# Editing a nanobody against a Polaribacter thioredoxin domain-containing protein

The starting design is a 114-residue nanobody that sits against a thioredoxin domain-containing protein from Polaribacter, using its CDR loops and one framework face. All structures and outcomes here are computed, and none has been confirmed by experiment.

Target: MAMKKQILMFVIVFNSLITSYAQNNPVPEYLENNTFSKELLSFKMTNLEGKVVSLGEVLELHKGKKVVIDFWASWCRDCILDVPAAKKLKRKTINTDYVYISLDKDIERWKRAITYWKIKGDHYYIKEGWENELSKYVDLDWIPRYIVLDEAGVIKLPKALKISDKEIKEIVD

Starting binder: DVQLQESGGGLVQAGGSLRLSCAASGSDISDYHSGWWRQAPGKEREFVARISKTGRTKLADSVKGRFTISIDSAENTLALQMNRLKPEDTAVYYCFAMDDGMYWGQGTQVTVSS

Computed backbone of the complex, before any changes:
């Protein structure tokens, strides 16, 4: 059995004859376990009524349903352009919940955009905007960003940038 | 609000290098998540690179290892260093800045000849 293995195989046990610090960097928990970490479940968001809730409370509310998480903002043109396609998908996916997480810092602009565009779903915002622990955890590089969960809260699709992405439909339809 | 103006585009031979600059005015570019998109004729626009307000960088897989994004705080500019250029990198390059709003430059043409 060849021991040159660590480049081609993940060797977690330190019984290797060759030490490689660059290859020992852990895979981020988000990617490895397809879950949000326990620490992240305490992450705080604010709902439309101004109540602070945790990510864990939000995920629990939606257990038993597939979930599309939508990271967006009212100032995001690409996010708004996705609204018609999102409405079409929602009509086909009665057993899927849509959770919106906004990066808006202007709360009144955020609320007006939800009303104007008739964006139905479960709505939250992150008061810190872009720089926060949830955005860091999911490696948020652009919006809109979609994450799809199964009925148990397991991440089935960690990243899509369009609601019309075929992989979203394959999971939720 | 911030205003953005790109410069540094041009014609370059494959394998060559270019440095794009995005001059910001009206606000400090370091207060924004900023970066670059590109659009080739007849194609959808494509993400190229982003630098966060805390200096974290992200590059598209197609340019990773060849391009570097940075901010020059003294000049209030965002830069894209492009090395080992390929004909496929030919596009109009647009800088952007976003925080509680989104702002775009006018674009600069990069043409890579074979």
């Amino acid at each position: 059995m060849a021991m040159k293995k660590q480049i081609l195989m993940f060797v977690i046990v330190f019984n290797s004859l060759i030490t490689s610090y660059a290859q020992n960097n852990p895979v981020p928990e988000y990617l490895e376990n397809n879950t949000f970490s326990k620490e992240l479940l305490s992450f705080k968001m604010t709902n439309l009524e101004g109540k602070v809730v945790s990510l864990g409370e939000v995920l629990e509310l939606h257990k038993g349903k597939k979930v599309v998480i939508d990271f967006w903002a009212s100032w995001c043109r690409d996010c708004i352009l996705d609204v018609p396609a999102a409405k079409k998908l929602k009509r086909k996916t009665i057993n899927t919940d849509y959770v919106y997480i906004s990066l808006d810092k202007d709360i009144e602009r955020w609320k007006r955009a939800i009303t104007y565009w008739k964006i139905k779903g479960d709505h939250y915002y992150i008061k810190e905007g872009w720089e926060n622990e949830l955005s860091k955890y999911v490696d948020l590089d652009w919006i809109p960003r979609y994450i799809v969960l199964d009925e148990a809260g397991v991440i089935k699709l960690p990243k899509a940038l369009k609601i019309s992405d075929k992989e979203i439909k394959e999971i939720v339809d | 609000d911030v205003q953005l103006q790109e410069s540094g585009g041009g014609l370059v031979q494959a394998g060559g290098s270019l440095r794009l600059s995005c001059a910001a005015s009206g606000s400090d570019i370091s207060d924004y998540h900023s970066g670059w998109w590109r659009q080739a004729p007849g194609k959808e626009r494509e993400f190229v690179a982003r630098i966060s307000k805390t200096g974290r960088t992200k590059l598209a897989d197609s340019v990773k290892g060849r391009f570097t994004i940075s901010i020059d705080s003294a000049e209030n500019t965002l830069a894209l260093q492009m090395n080992r250029l390929k004909p496929e990198d030919t596009a109009v390059y647009y800088c952007f800045a976003m925080d509680d709003g989104m702002y775009w430059g006018q674009g600069t043409q990069v043409t890579v000849s074979s």

Numbering is sequential along each chain and follows no antibody scheme. The binder's W37, F96, M98, M102 and W104 gather around target W142, with M98 also reaching target W75 and W130. Binder R45, K58 and D99 form salt bridges nearby. Each step edits the best design so far, called the reference.

## Step 1. S52T, K58G, M98I

In CDR2, S52 grazes target E131, while K58 pairs with target D139 and D141 but lies near the target's like-charged K159. In CDR3, M98 rests on target W75, W130 and W142. Versus the starting design, this variant is probably the stronger binder, and it becomes the reference.

T52 and I98 keep their predecessors' contacts, and G58 has no steady partner. Binder E44 gains a salt bridge to target K162, and binder R56 to target D139. Relieved repulsion or isoleucine's more rigid shape could help, but no edit is isolated.

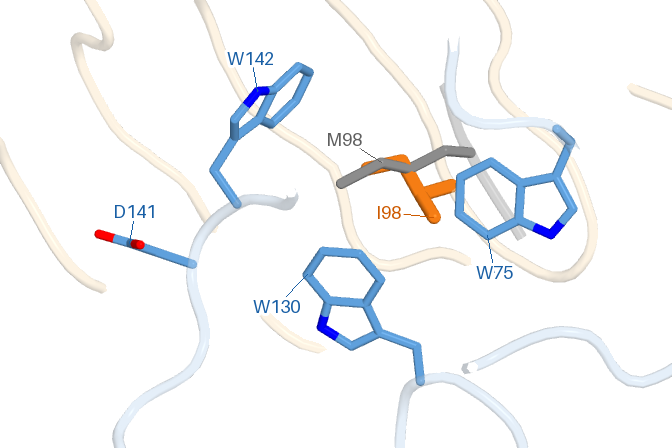
M98I with target W75, W130, D141 and W142, showing the old side chain in gray, the new in orange and the target in blue. These views use one predicted model apiece and draw its polar contacts as dashes; some don't hold up in repeat predictions, and the text doesn't count them.

## Step 2. R50P

R50, in CDR2, pairs with target D139 and lies against target D141. Predicted binding drops sharply with R50P, and the reference stands.

The variant finds no reliable pose. Proline lacks a backbone NH and may distort the strand, so the lost charge need not be the cause.

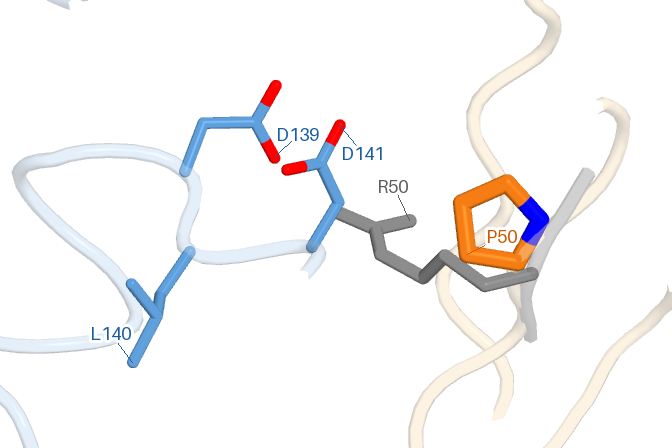
R50P laid onto the earlier pose, with target D139, L140 and D141.

## Step 3. D99Y

D99, in CDR3, forms a salt bridge with target K105. The predictions make D99Y a setback, and it is not kept.

Y99 hydrogen-bonds to that lysine, the pose shifts, and binder D100 loses its hydrogen bond to target W75. Trading a charged pair for a neutral contact may be costly in this setting.

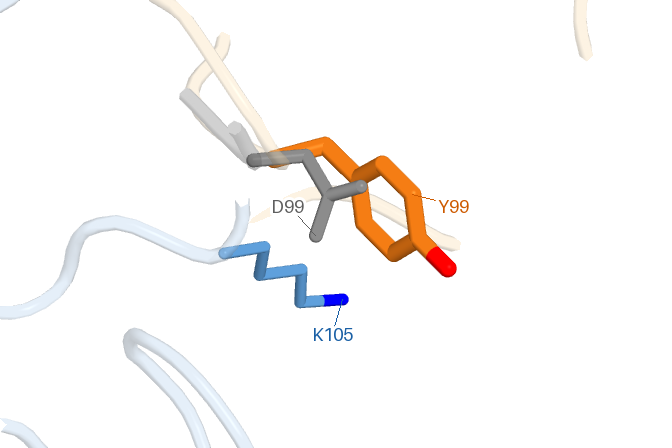
D99Y with target K105.

## Step 4. R50M, F96W, D100E

R50 engages target D139 and D141, and F96 in CDR3 rests on target W142. D100 hydrogen-bonds to target W75 and the K105 backbone and pairs with target R109. Under these edits, predicted affinity falls steeply, so they are dropped.

The binder docks differently: M50 meets target V27, P28 and L31, W96 brushes target L31, and E100 lies on target L161. No single edit can be blamed.

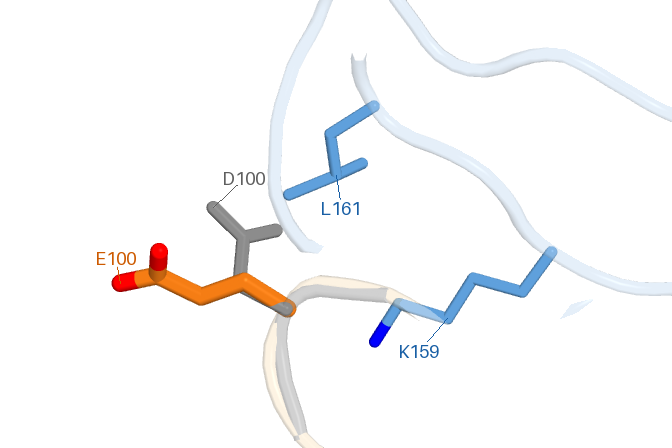
D100E with target K159 and L161, the old binder laid onto the new pose.

## Step 5. R56E

R56, in CDR2, pairs with target D139. Modelled binding is greatly diminished by this charge reversal, which is discarded.

In a shifted pose, E56 pairs with target K136, and binder E44 loses target K162. The acidic patch around target D139 likely repels the glutamate.

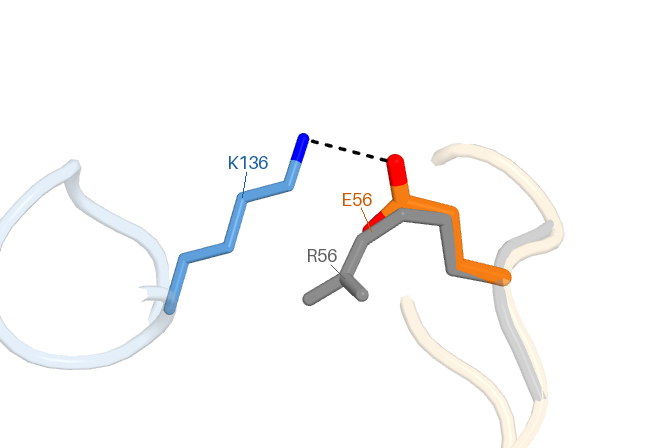
R56E with target K136, the old binder laid onto the new pose.

## Step 6. R56E, I98V, D99R

R56 pairs with target D139, D99 pairs with target K105, and I98 sits among the target tryptophans. When these edits enter the reference, predicted binding is severely weakened, and none is retained.

No dependable pose emerges. R56E is already damaging alone, so little can be concluded about the other edits.

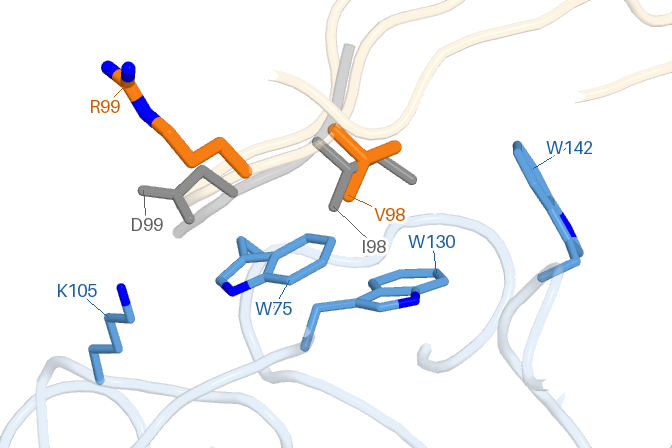
I98V and D99R with target W75, K105, W130 and W142.

## Step 7. H33N, D99Y, M102Q

H33, in CDR1, packs against and hydrogen-bonds to target W130 and D141. D99 pairs with target K105, and M102 in CDR3 lies on target W75 and W142. This variant is predicted to be the stronger binder and becomes the reference.

The pose shifts. N33 rests on target D141, Y99 lies on target W130 and hydrogen-bonds to E131, and Q102 hydrogen-bonds to the side chain and backbone of target D78. Binder W37, R45 and R50 gain contacts with target L161, K162 and D141, respectively. D99Y is unfavorable alone in step 3, so the accompanying edits apparently either outweigh it or give it a better setting.

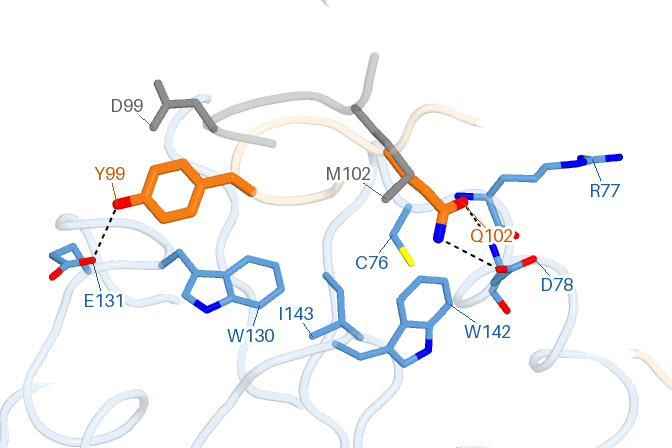
M102Q and D99Y with target C76, R77, D78, W130, E131, W142 and I143.

## Step 8. G55S

G55, in CDR2, has no lasting contact with the target. With G55S, computed binding stays about the same, and glycine is retained.

S55 also finds no partner, which probably explains the tolerance, although binder Y99 loses its hydrogen bond to target E131.

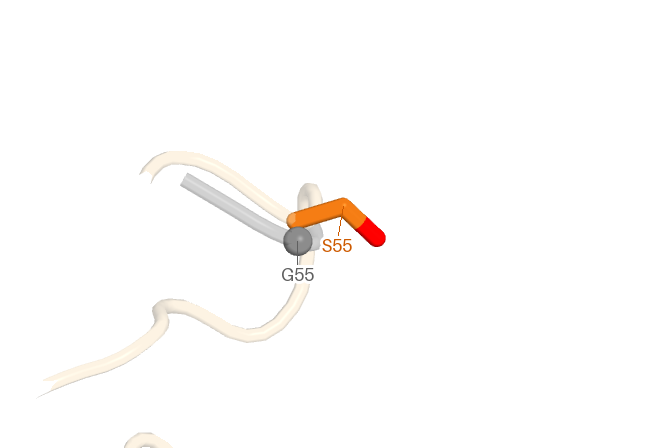
G55S, with no target residue close enough to be drawn.

## Step 9. Q102A

Q102 touches target W75 and hydrogen-bonds to target D78. Q102A is a predicted setback, so glutamine stays.

A102 keeps only the contact with target W75. Glutamine's reach and polar amide therefore seem to contribute at the helix that carries target D78.

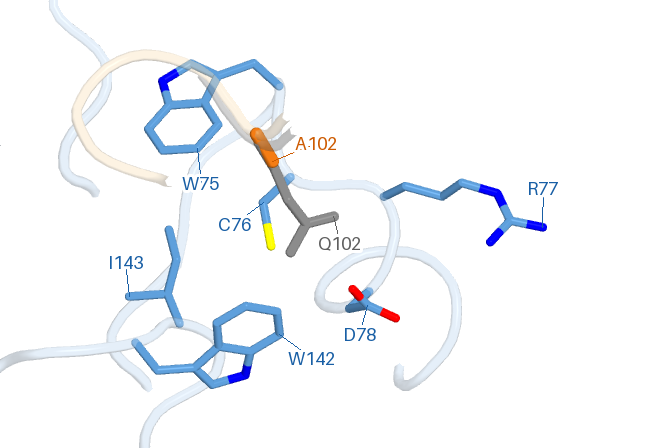
Q102A with target W75, C76, R77, D78, W142 and I143.

## Step 10. T52L, F96W, I98W

T52 skims target D141, F96 rests on target W142, and I98 contacts target W75, W130 and W142. Expected affinity falls far under these edits, and the reference is unchanged.

The binder has no convincing placement. The added indole rings may overcrowd the target's own tryptophans, though the edits are not separated.

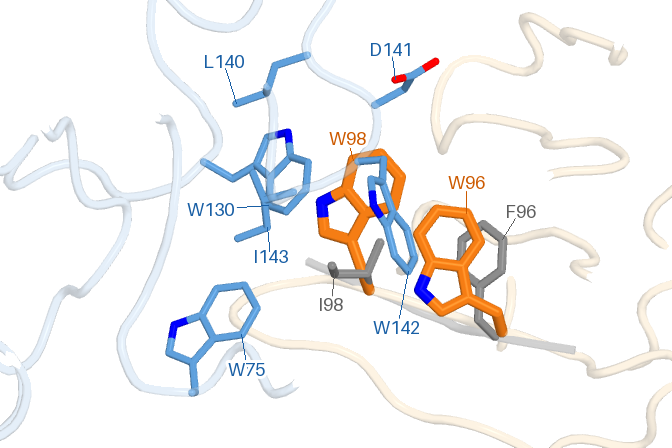
I98W and F96W laid onto the earlier pose, with target W75, W130, L140, D141, W142 and I143.

## Step 11. N33R, R50Y, D100I

N33 lies on target D141, R50 pairs with target D139 and D141, and D100 now only brushes target W75. Predicted binding is greatly diminished by this set, which is dropped.

No reliable pose forms. Crowding near target D141 is plausible, but there are no contacts to confirm it.

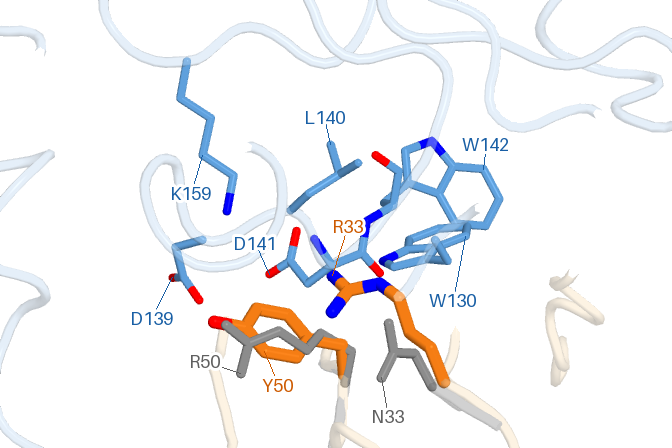
N33R and R50Y laid onto the earlier pose, with target W130, D139, L140, D141, W142 and K159.

## Step 12. N33K

N33 sits against target D141. When lysine is introduced here, modelled binding is severely weakened, so asparagine remains.

The pose is again uncertain, even though lysine could in principle pair with the aspartate. Since histidine and asparagine are accommodated while the lysine and arginine variants are not, the site may lack room for a long, charged side chain.

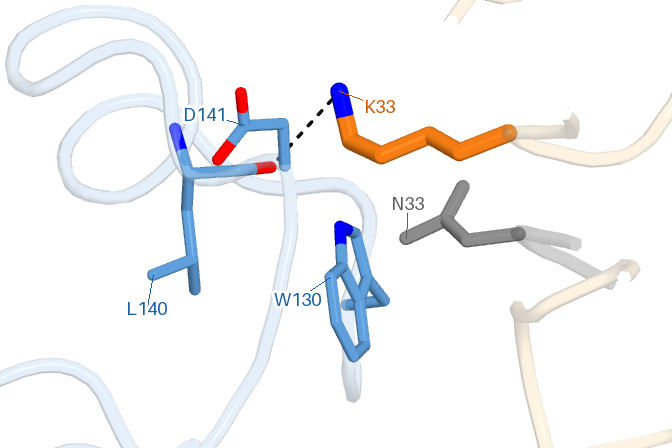
N33K with target W130, L140 and D141.

## Step 13. F96T

F96 packs against target W142. Versus the reference, the F96T variant is probably the stronger binder, and it is carried forward.

T96 still touches target W142. Binder F47 gains target P26 and binder Q102 hydrogen-bonds to the target I143 backbone, while binder R45 loses its salt bridge to target D78. A smaller side chain may let the surfaces settle together, consistent with the poor showing of both variants carrying W96.

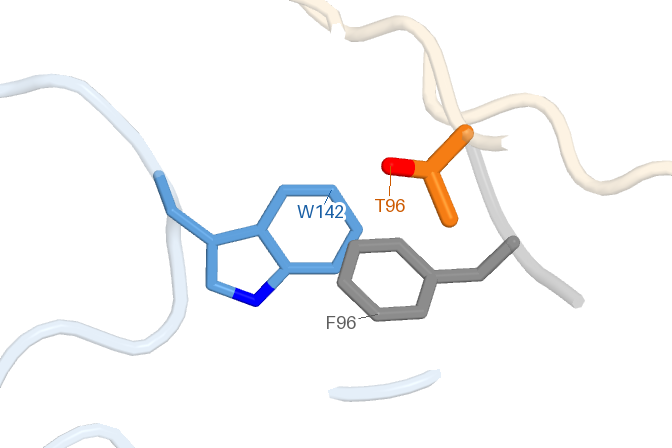
F96T with target W142.

## Step 14. K53I, G58K, T96F

K53, in CDR2, pairs with target E131, G58 grazes target P26, and T96 touches target W142. Predicted binding goes down sharply, and the edits are discarded.

The pose shifts. I53 touches target E131 without a salt bridge, K58 sits near the positive target K159, and F96 rests on target W142. Restoring phenylalanine undoes step 13, and the electrostatic changes may add to the loss.

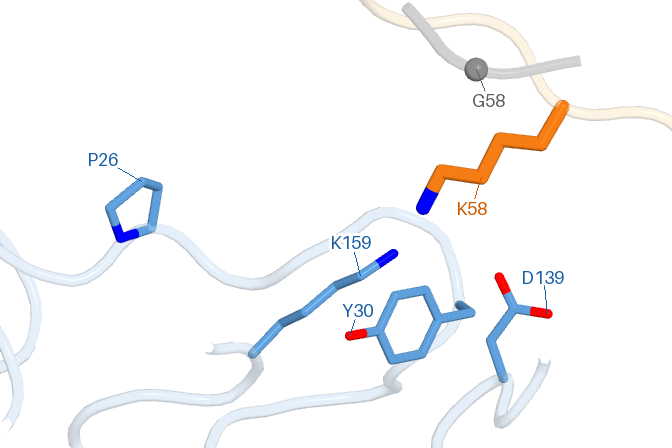
G58K with target P26, Y30, D139 and K159.

## Step 15. I98Y

I98 nestles among target W75, W130 and W142. I98Y is a large predicted setback, and isoleucine stays.

Y98 hydrogen-bonds to the target D141 backbone but loses target W75. As the pose shifts, binder N33, W37 and F47 also lose contacts. The ring is probably too bulky for a space that accepts methionine or isoleucine.

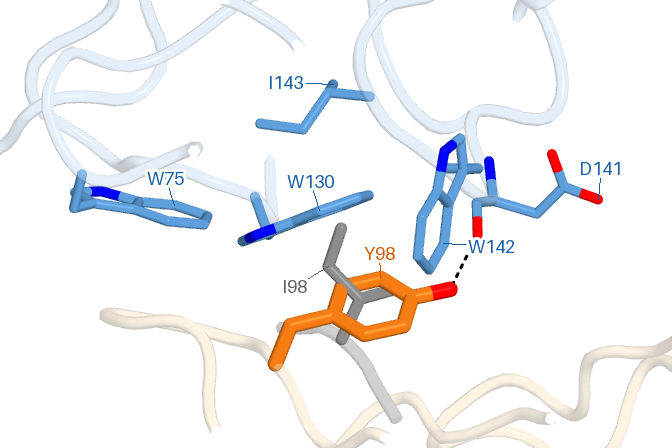
I98Y with target W75, W130, D141, W142 and I143.

## Step 16. R50S

R50 pairs with target D139 and D141 while lying close to target K159. Under R50S, computed affinity holds roughly steady, and the reference keeps arginine.

S50 hydrogen-bonds to target D141, and binder F47 gains target L161. These contacts and reduced repulsion may offset the lost salt bridges. Charge here thus appears dispensable in this reference, which suggests that the proline in step 2 acts through the backbone.

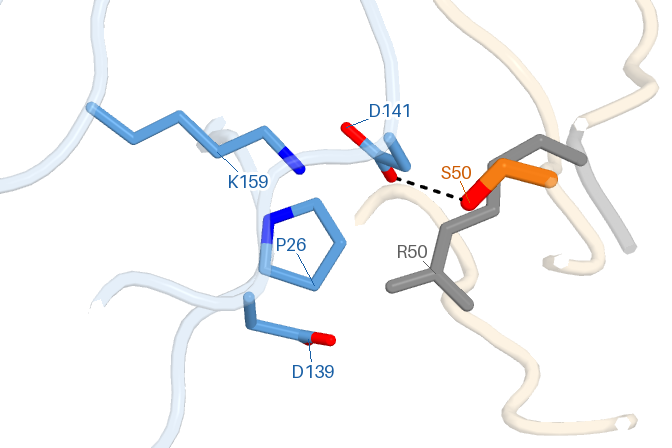
R50S with target P26, D139, D141 and K159.

## Step 17. K53N, T96K, Q102Y

K53 pairs with target E131, T96 touches target W142, and Q102 hydrogen-bonds to the backbone of target D78 and I143. Predicted binding is greatly diminished by these edits, which are not kept.

No trustworthy pose results. Burying a lysine beside target W142 and removing the glutamine amide are both possible causes.

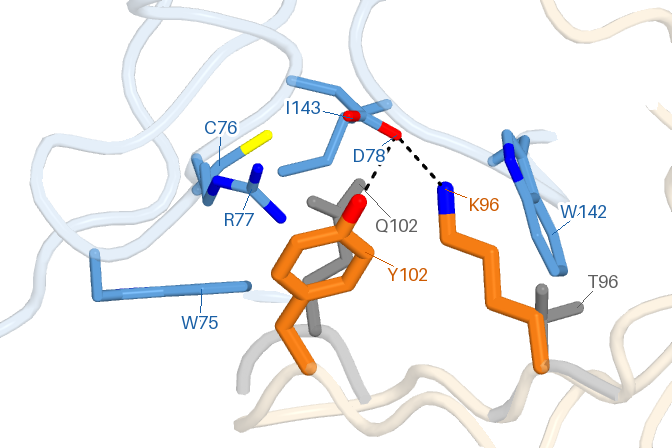
Q102Y and T96K with target W75, C76, R77, D78, W142 and I143.

## The final design

The best design overall comes from step 13 and carries H33N, S52T, K58G, F96T, M98I, D99Y and M102Q. Its interface is modelled with confidence, and it is predicted to bind far better than the starting design.

Final binder: DVQLQESGGGLVQAGGSLRLSCAASGSDISDYNSGWWRQAPGKEREFVARITKTGRTGLADSVKGRFTISIDSAENTLALQMNRLKPEDTAVYYCTAIYDGQYWGQGTQVTVSS

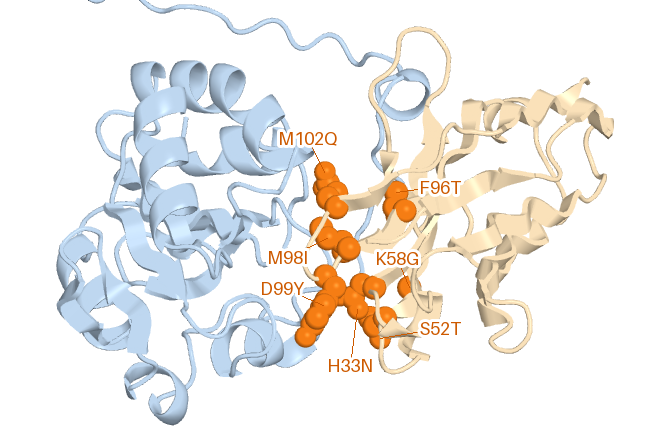
The whole final complex, with the target in pale blue, the binder in pale orange and side chains that differ from the start as orange spheres.

## What this target wants from a binder

The predictions favor compact side chains against the target's W75, W130 and W142: threonine at binder position 96 and an aliphatic residue such as isoleucine at 98, flanked by framework W37 and W104. They favor glutamine at binder position 102, bonding to target D78 and I143. Binder Y99 suits target W130 and E131, but appears in a favored design only alongside N33 and Q102.

Around this core, the favored design matches charges, pairing binder R56 with target D139, K53 with target E131, and E44 with target K162. Binder position 50 accepts arginine or serine beside target D141, and position 55 tolerates serine.

The predictions disfavor glutamate at binder position 56, proline at 50, lysine at 33, alanine at 102, and bulky aromatics at 96 or 98. Lysine at 58, near target K159, is also suspect, though it is never changed in isolation.